Side-chain swaps in a minibinder against Haliotis toll-like receptor 2

The target was toll-like receptor 2 from the abalone Haliotis, possibly a single domain of it. The site was a largely helical surface with neighboring loops, mixing hydrophobic, polar and charged side chains. The binder was a 70-residue minibinder with two helices.

Target sequence: MVVMFTSIITVYIVSNNPVRYRNALLKLFGLGIQYLTAKDFDFTFFVAYCEADIPFVYRKVRPELELCNQPVRLFLKDRDVLPGVPIADGIICGITYSWKSVLVISDDFLQDCSQWSQFTIDAALYSVTDLIPNRIIVLLVGPVQVEDLPERLLTVVEEKCILRVEDYQDNGDGTLWKDLRKTAGI

Starting binder: LRRRLIRKFIRILQKLDFEYRKLEMRLKAFEYFGPGSSSEVERERERIEREKEIIKIHMQILFIIIFALA

Here is the predicted structure of the unmutated complex.
């Protein structure tokens, strides 16, 4: 009687969020944990940025990650959203079909009154899953502090996934971009 | 055979989860960018909510099938 009731209650609770508990149940039944990898996705990174940060993204991020010896596949809103596609749908697809999302956050990004920056943060947060550890990576650009980030982002993103661009010297060894790749697990 | 079926159903569960999350993001887009309180916008929001619920029920049924096979 008690074992049957606890089993029924457990199935009911887990069935309401089956993906959250899926790996725990697989491990319990000896089936192994199934994680995704970067090669399961069309893009390696979806890069979120505001208009003010276009020079940084296209003059530094793109060359260092996409136009180098070990290129990764980037999704950039202003390049990769096809004509006629609503921008929101483009962002949603970019987040969904990318291994991880890199949020380029500056004071301008946080103060952006166009609402696209805030929508993009929320969409990225909806993408978080246990199949992809640390799916959101933050690049802090300029004088912005970690404390300036929205609380809803800080509760999800681990401190190791917050990279401050100012802490890296702009030299030829590409230490920032190596740390980004290591944090992304690529 | 049993393990192969479980793996196939788990992959379907993962695909349904991605579709569910895409619909959540679309609803969020309506909160930010939807044209005011028109009846057309509200009908589209309700359609998306119904589609989310259908996917959720399918995921629940699929989980129960996986549990029964294990």
């Amino acid at each position: 009687m008690v074992v049957m009731f606890t089993s029924i209650i457990t199935v009911y609770i887990v069935s309401n969020n089956p993906v959250r508990y899926r790996n725990a149940l697989l491990k319990l039944f000896g089936l192994g944990i199934q994680y995704l990898t970067a090669k399961d996705f069309d893009f390696t990174f979806f890069v979120a940025y505001c208009e003010a940060d276009i020079p940084f993204v296209y003059r530094k991020v793109r060359p260092e990650l996409e136009l180098c010896n070990q290129p990764v596949r980037l999704f950039l809103k202003d390049r990769d959203v096809l004509p006629g596609v609503p921008i929101a749908d483009g962002i949603i697809c970019g987040i969904t079909y990318s291994w991880k999302s890199v949020l380029v956050i500056s004071d301008d990004f946080l103060q952006d009154c166009s609402q696209w920056s805030q929508f993009t943060i929320d969409a990225a947060l909806y993408s978080v899953t246990d199949l992809i550890p640390n799916r959101i990576i933050v690049l802090l650009v300029g004088p912005v502090q970690v404390e300036d980030l929205p609380e809803r982002l800080l509760t999800v993103v681990e401190e190791k996934c917050i990279l401050r661009v100012e802490d890296y010297q702009d030299n030829g060894d590409g230490t920032l971009w190596k740390d980004l790749r290591k944090t992304a697990g690529i | 055979l049993r393990r192969r079926l479980i793996r196939k159903f788990i992959r379907i569960l993962q695909k349904l989860d991605f579709e569910y999350r895409k619909l959540e993001m679309r609803l969020k887009a309506f909160e930010y960018f939807g044209p005011g309180s028109s009846s057309e916008v509200e009908r589209e929001r309700e359609r998306i909510e119904r589609e989310k619920e259908i996917i959720k029920i399918h995921m629940q049924i699929l989980f129960i099938i996986i549990f029964a096979l294990a």

All structures and binding effects described here were computed, not measured. Every swap names a binder position.

Variant 1. The swaps p.Lys28Tyr/p.Ala29Leu/p.Tyr32Gly altered first-helix residues that all lay against target Phe119. Lys28 also met target Asp122 and Tyr126, while Tyr32 touched Gln115 and Gln118 and hydrogen-bonded to Asp122. The variant scored far below the starting design, and no reliable pose emerged. Removing the tyrosine ring or crowding Phe119 could have been responsible, but the swaps were not separated.

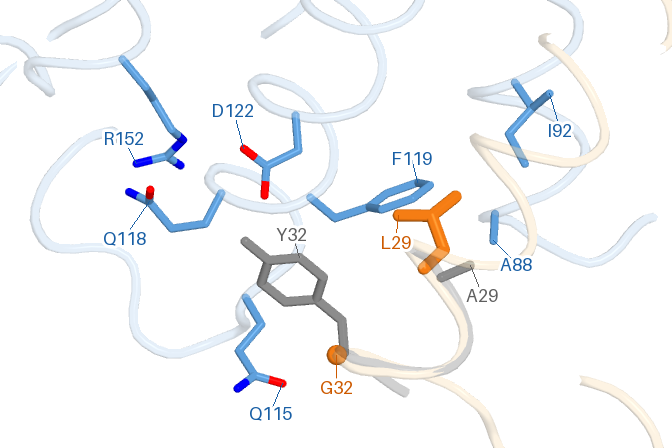
The swaps p.Ala29Leu/p.Tyr32Gly, laid onto the earlier pose near target Gln115, Phe119 and Asp122, with old side chains gray, new ones orange and target residues blue. Throughout, dashed lines are the polar contacts of just the one model drawn; the text goes by what most predictions agree on, which may be fewer bonds.

Variant 2. In p.Arg7Lys/p.Tyr32Phe, the outgoing arginine had only grazed target Gln34, and the tyrosine had supplied the hydrogen bond to target Asp122. This pair was predicted to bind more weakly than the start. Lys7 made no lasting contact, and Phe32 kept the ring packing without the bond. The missing hydroxyl seemed the likelier cause, even though binder Lys28 gained a salt bridge to Asp122.

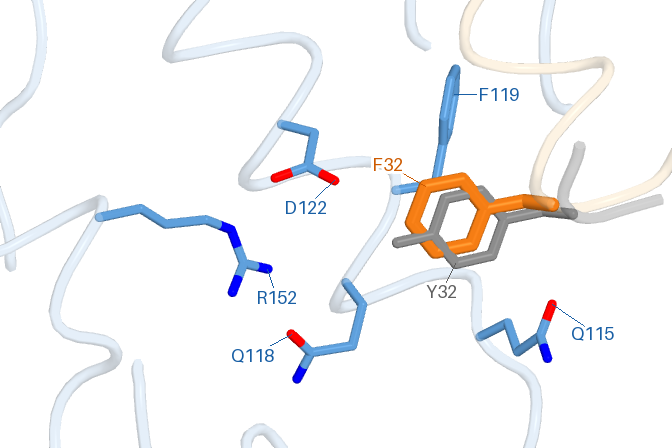
The swap p.Tyr32Phe beside target Gln115, Gln118, Phe119 and Asp122.

Variant 3. The pair p.Met25Asp/p.Phe67Trp replaced a first-helix methionine nestled among target Ile92, Ala123, Tyr126 and Ser127, and a second-helix ring resting on target Val11 and Phe29. It was expected to reduce affinity sharply. The complex could not be modelled with confidence. Burying a carboxylate in a mostly nonpolar pocket was probably costly, though the larger tryptophan may have contributed.

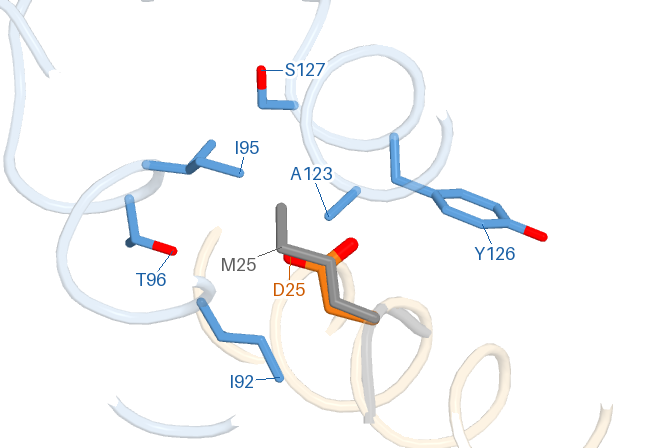
The swap p.Met25Asp, laid onto the earlier pose among target Ile92, Ala123, Tyr126 and Ser127.

Variant 4. With p.Glu24Leu/p.Pro35Asp, the changes fell on a first-helix glutamate lying against target Tyr126 and a loop proline with no stable target contact. The variant outperformed the start in silico and became the best design so far. Leu24 still met Tyr126, Asp35 stayed clear of the target, and binder Asp17 gained a salt bridge to target Arg22. Leucine plausibly suited the aromatic face better than a charge did, although an effect of the loop swap could not be excluded.

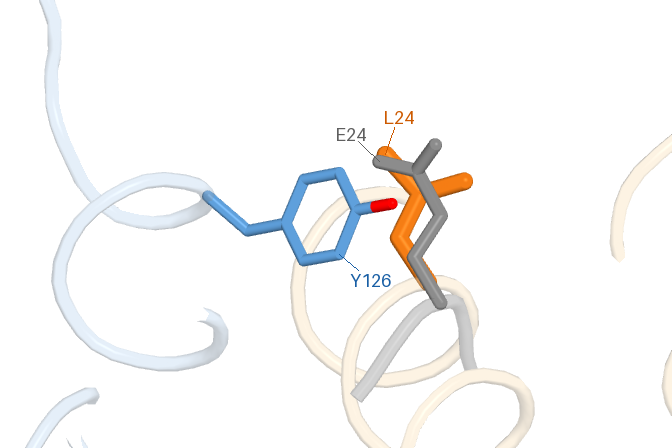
The swap p.Glu24Leu next to target Tyr126.

Variant 5. The swaps p.Phe18Ile/p.Phe67Met removed rings that had contacted target Leu36 and Phe41 (from position 18) and target Phe29 (from 67). Predicted binding was essentially unchanged, so variant 4 was retained. Ile18 only brushed target Thr96, while Met67 still covered Phe29. Neither ring appeared essential.

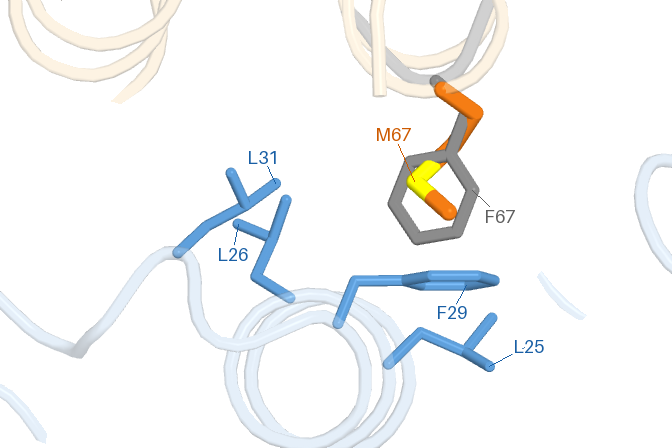
The swap p.Phe67Met near target Leu25, Leu26, Phe29 and Leu31.

Variant 6. In p.Asp17Leu/p.Met25Arg, the aspartate had touched target Val19 and paired with target Arg22, and the methionine had filled the pocket beside target Ile92. The result was predicted to bind far worse than variant 4 and gave no trustworthy pose. A long positive side chain probably suited that pocket as poorly as a short negative one, but the Arg22 pairing was removed at the same time.

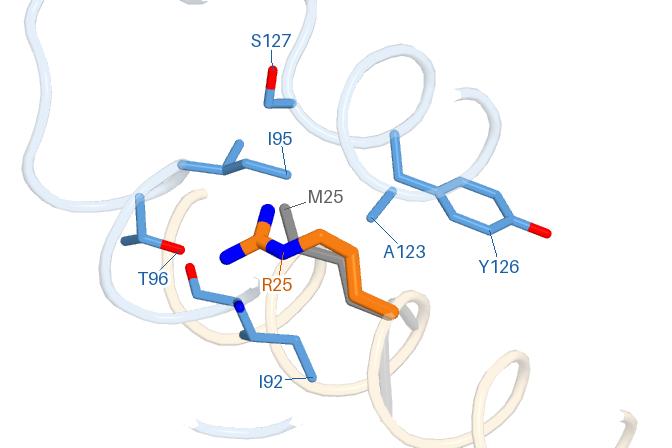
The swap p.Met25Arg, laid onto the earlier pose among target Ile92, Ile95, Ala123 and Tyr126.

Variant 7. Next came p.Asp17Val/p.Arg21Tyr/p.Lys56Gln. Asp17 had paired with target Arg22, Arg21 had hydrogen-bonded to the backbone of target Tyr126 and Val128, and second-helix Lys56 had skimmed target Asn16. The variant scored far below the best design so far. Val17 lay against target Val19 and Arg22, Tyr21 turned to Val19, and Gln56 scarcely reached target Ser15. Nonpolar packing apparently could not replace the salt bridge and backbone hydrogen bonds.

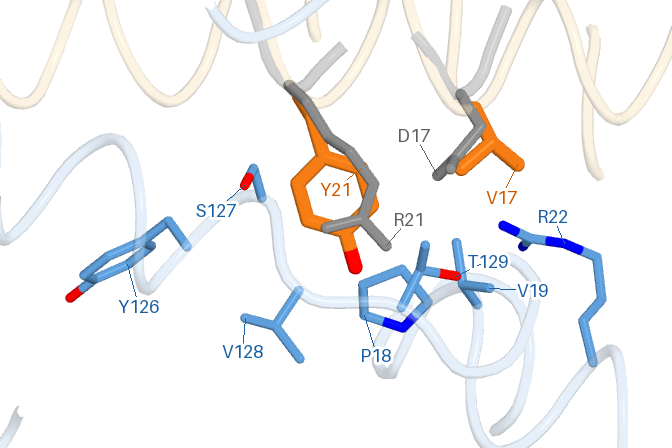
The swaps p.Arg21Tyr/p.Asp17Val near target Val19, Arg22, Tyr126 and Val128.

Variant 8. The pair p.Asp17Ile/p.Tyr32Trp changed the binder's partners for target Arg22 and Asp122. A large drop in affinity from variant 4 was predicted, and the pose was uncertain. Isoleucine cannot form a salt bridge, and tryptophan is bulkier than tyrosine and places its hydrogen-bond donor differently, so either could have mattered.

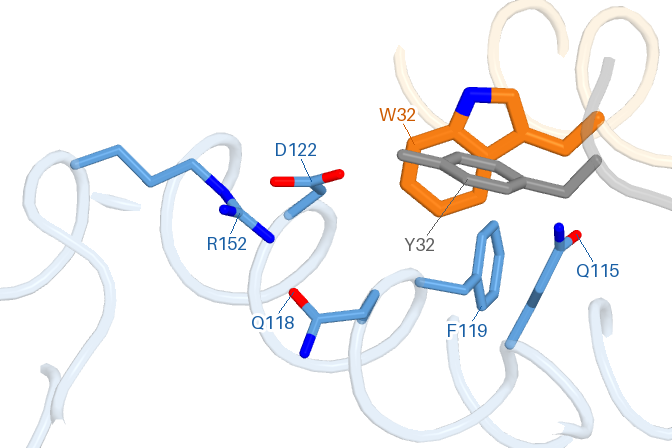
The swap p.Tyr32Trp beside target Gln115, Gln118, Phe119 and Asp122.

Variant 9. The swaps p.Asp17Pro/p.Phe18Tyr/p.Leu24Glu affected residues that had met target Val19 and Arg22, Leu36 and Phe41, and Tyr126, respectively. This combination badly underperformed variant 4 in silico. No dependable pose was found. A mid-helix proline, which lacks the backbone hydrogen-bond donor, was the leading suspect, though the return to Glu24 may have added to the loss.

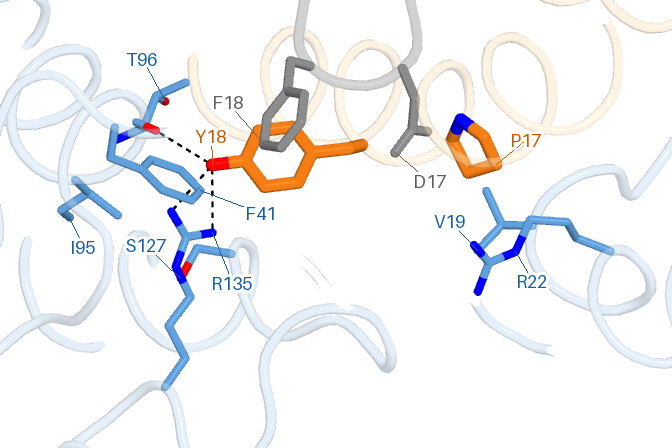
The swaps p.Phe18Tyr/p.Asp17Pro near target Val19, Arg22, Phe41 and Thr96.

Variant 10. On the second helix, p.Met59Trp/p.Phe63Gln replaced a methionine just reaching target Arg22 and a ring set against target Val14, Arg22, Leu25 and Leu26. The variant was predicted to bind more weakly than the best design so far. Trp59 settled on target Pro18 and Arg22, but Gln63 only grazed Val14 and Arg22. The new packing probably failed to compensate for uncovering the hydrophobic patch.

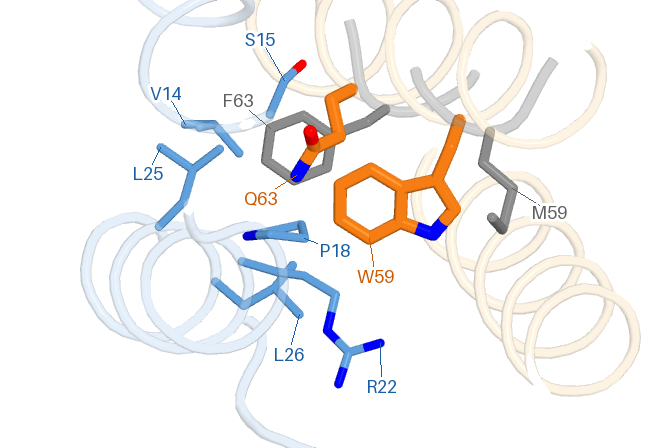
The swaps p.Phe63Gln/p.Met59Trp near target Val14, Pro18, Arg22, Leu25 and Leu26.

Variant 11. In p.Leu24Tyr/p.Met25Gln/p.Phe63Leu, the old residues had contacted target Tyr126, the Ile92 pocket and the Val14 patch, respectively. The variant scored far below variant 4, and its pose shifted. Tyr24 stayed on Tyr126 and Gln25 hydrogen-bonded to the backbone of target Ala123, but Leu63 lost steady contact and binder Lys28 left its target partners. A more polar pocket residue and a shorter side chain at 63 may together have loosened the fit.

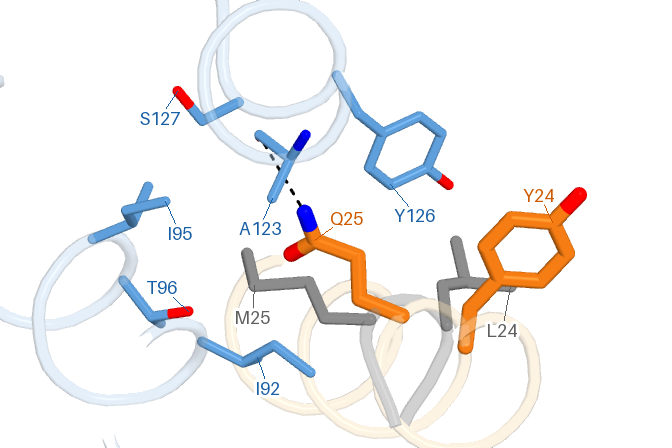
The swaps p.Met25Gln/p.Leu24Tyr near target Ile92, Ala123, Tyr126 and Ser127.

Variant 12. The swaps p.Phe18Ile/p.Lys28Leu/p.Phe30Leu all lay in the first helix. Phe18 had touched target Leu36 and Phe41, Lys28 had lain across target Phe119, Asp122 and Tyr126, and Phe30 had made no lasting contact. Predicted to bind more tightly than variant 4, this became the best design so far. Ile18 kept Leu36, Leu28 added target Ala123 to the lysine's contacts, and Leu30 remained off the interface. Binder Arg11 also gained a salt bridge to target Asp40. Leucine between aromatic rings was a plausible source of the gain, particularly as Ile18 had appeared in the neutral variant 5, but no swap was isolated.

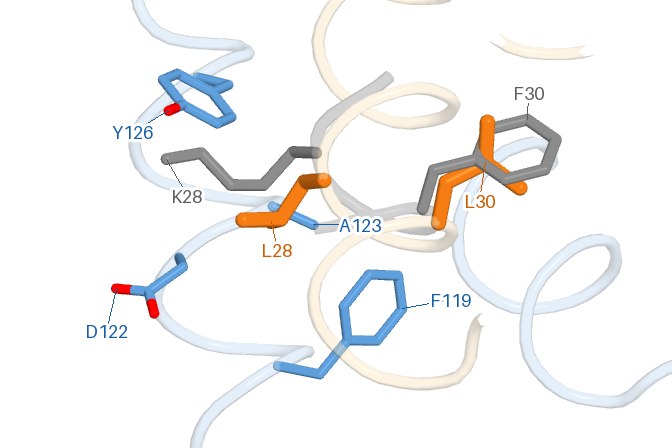
The swaps p.Lys28Leu/p.Phe30Leu, shown with target Phe119, Asp122, Ala123 and Tyr126.

Variant 13. The pair p.Ile10Glu/p.Met25Tyr replaced a first-helix isoleucine that skimmed target Gln34 and the methionine now seated on target Ile92, Ile95 and Ala123. It was expected to reduce affinity greatly relative to variant 12. Glu10 paired with target Arg22, and Tyr25 met Ile92, Ala123 and Tyr126 but not Ile95. Binder Arg11 lost its salt bridge, and binder Gln14 left target Leu36 and Leu131. The rigid ring may have fitted the pocket poorly and disturbed contacts along the helix, though Glu10 could also have done so.

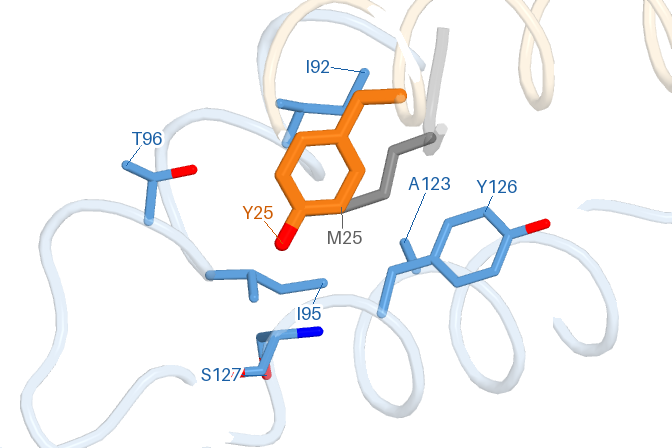
The swap p.Met25Tyr among target Ile92, Ile95, Ala123 and Tyr126.

Variant 14. In p.Lys22Phe/p.Tyr32Phe, the first-helix lysine had touched target Thr96 and hydrogen-bonded to target Tyr97, and the tyrosine had bonded to target Asp122. The variant underperformed the best design so far in silico. Phe22 lay on target Ile92 and Thr96, Phe32 kept its ring contacts, and neither could form the old bond. As in variant 2, the result suggested that the hydroxyl at 32 was useful, although it was again not removed alone.

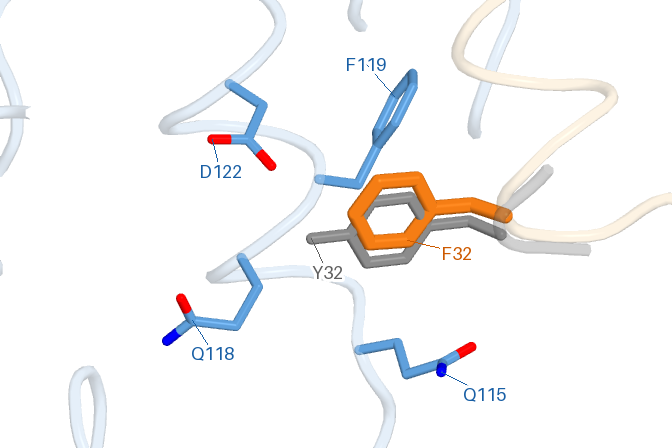
The swap p.Tyr32Phe beside target Gln115, Gln118, Phe119 and Asp122.

Variant 15. The swaps p.Asp17Met/p.Leu28Ile changed an aspartate that now touched target Val19 and Leu131 and hydrogen-bonded to target Thr129, along with the leucine between target Phe119 and Tyr126. The variant scored about level with variant 12, which was retained. Met17 kept only Leu131, and Ile28 gave up only target Ala123. Position 17 therefore did not strictly need a charge in this background, and a flexible, helix-friendly methionine may have been easier to accommodate than the earlier replacements.

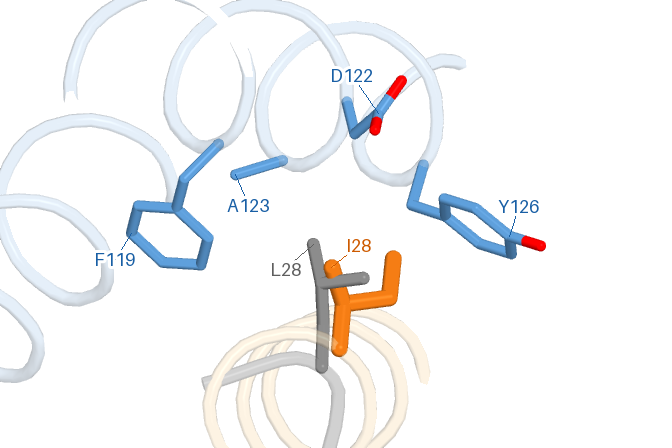
The swap p.Leu28Ile beside target Phe119, Asp122, Ala123 and Tyr126.

The best design overall was variant 12, carrying p.Phe18Ile/p.Glu24Leu/p.Lys28Leu/p.Phe30Leu/p.Pro35Asp. It was predicted to bind far better than the start, with a confidently modelled interface.

Final binder: LRRRLIRKFIRILQKLDIEYRKLLMRLLALEYFGDGSSSEVERERERIEREKEIIKIHMQILFIIIFALA

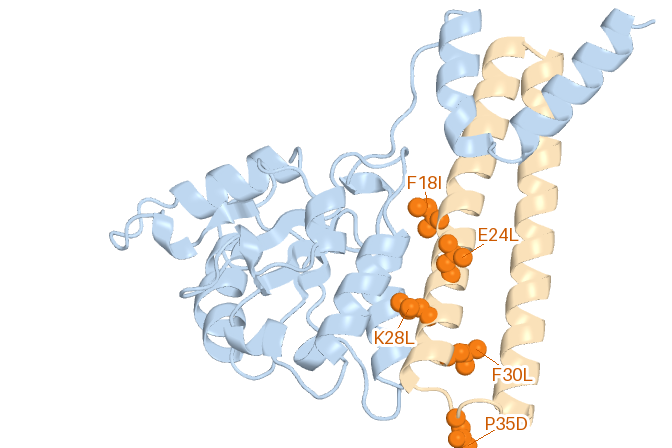
The whole final complex, with the target pale blue, the binder pale orange and side chains that differ from the start as orange spheres.

For this target, the predictions favored an interface carried mainly by the binder's first helix. They favored methionine at 25 in the Ile92 pocket, aliphatic side chains at 24 and 28 near target Tyr126, and tyrosine at 32 to cover target Phe119 and bond to Asp122. Designs also scored better with Arg21 reaching the target backbone, Lys22 bonding to target Tyr97, and second-helix Phe63 covering target Val14 and Leu25. Positions 18 and 67 tolerated smaller hydrophobic residues, and 17 accepted aspartate or methionine.

The predictions argued against charged, polar or aromatic replacements at 25, any tested departure from tyrosine at 32, smaller side chains at 63, and proline, leucine or beta-branched residues at 17. Because every variant combined swaps, these preferences remained inferences, best supported where several variants agreed.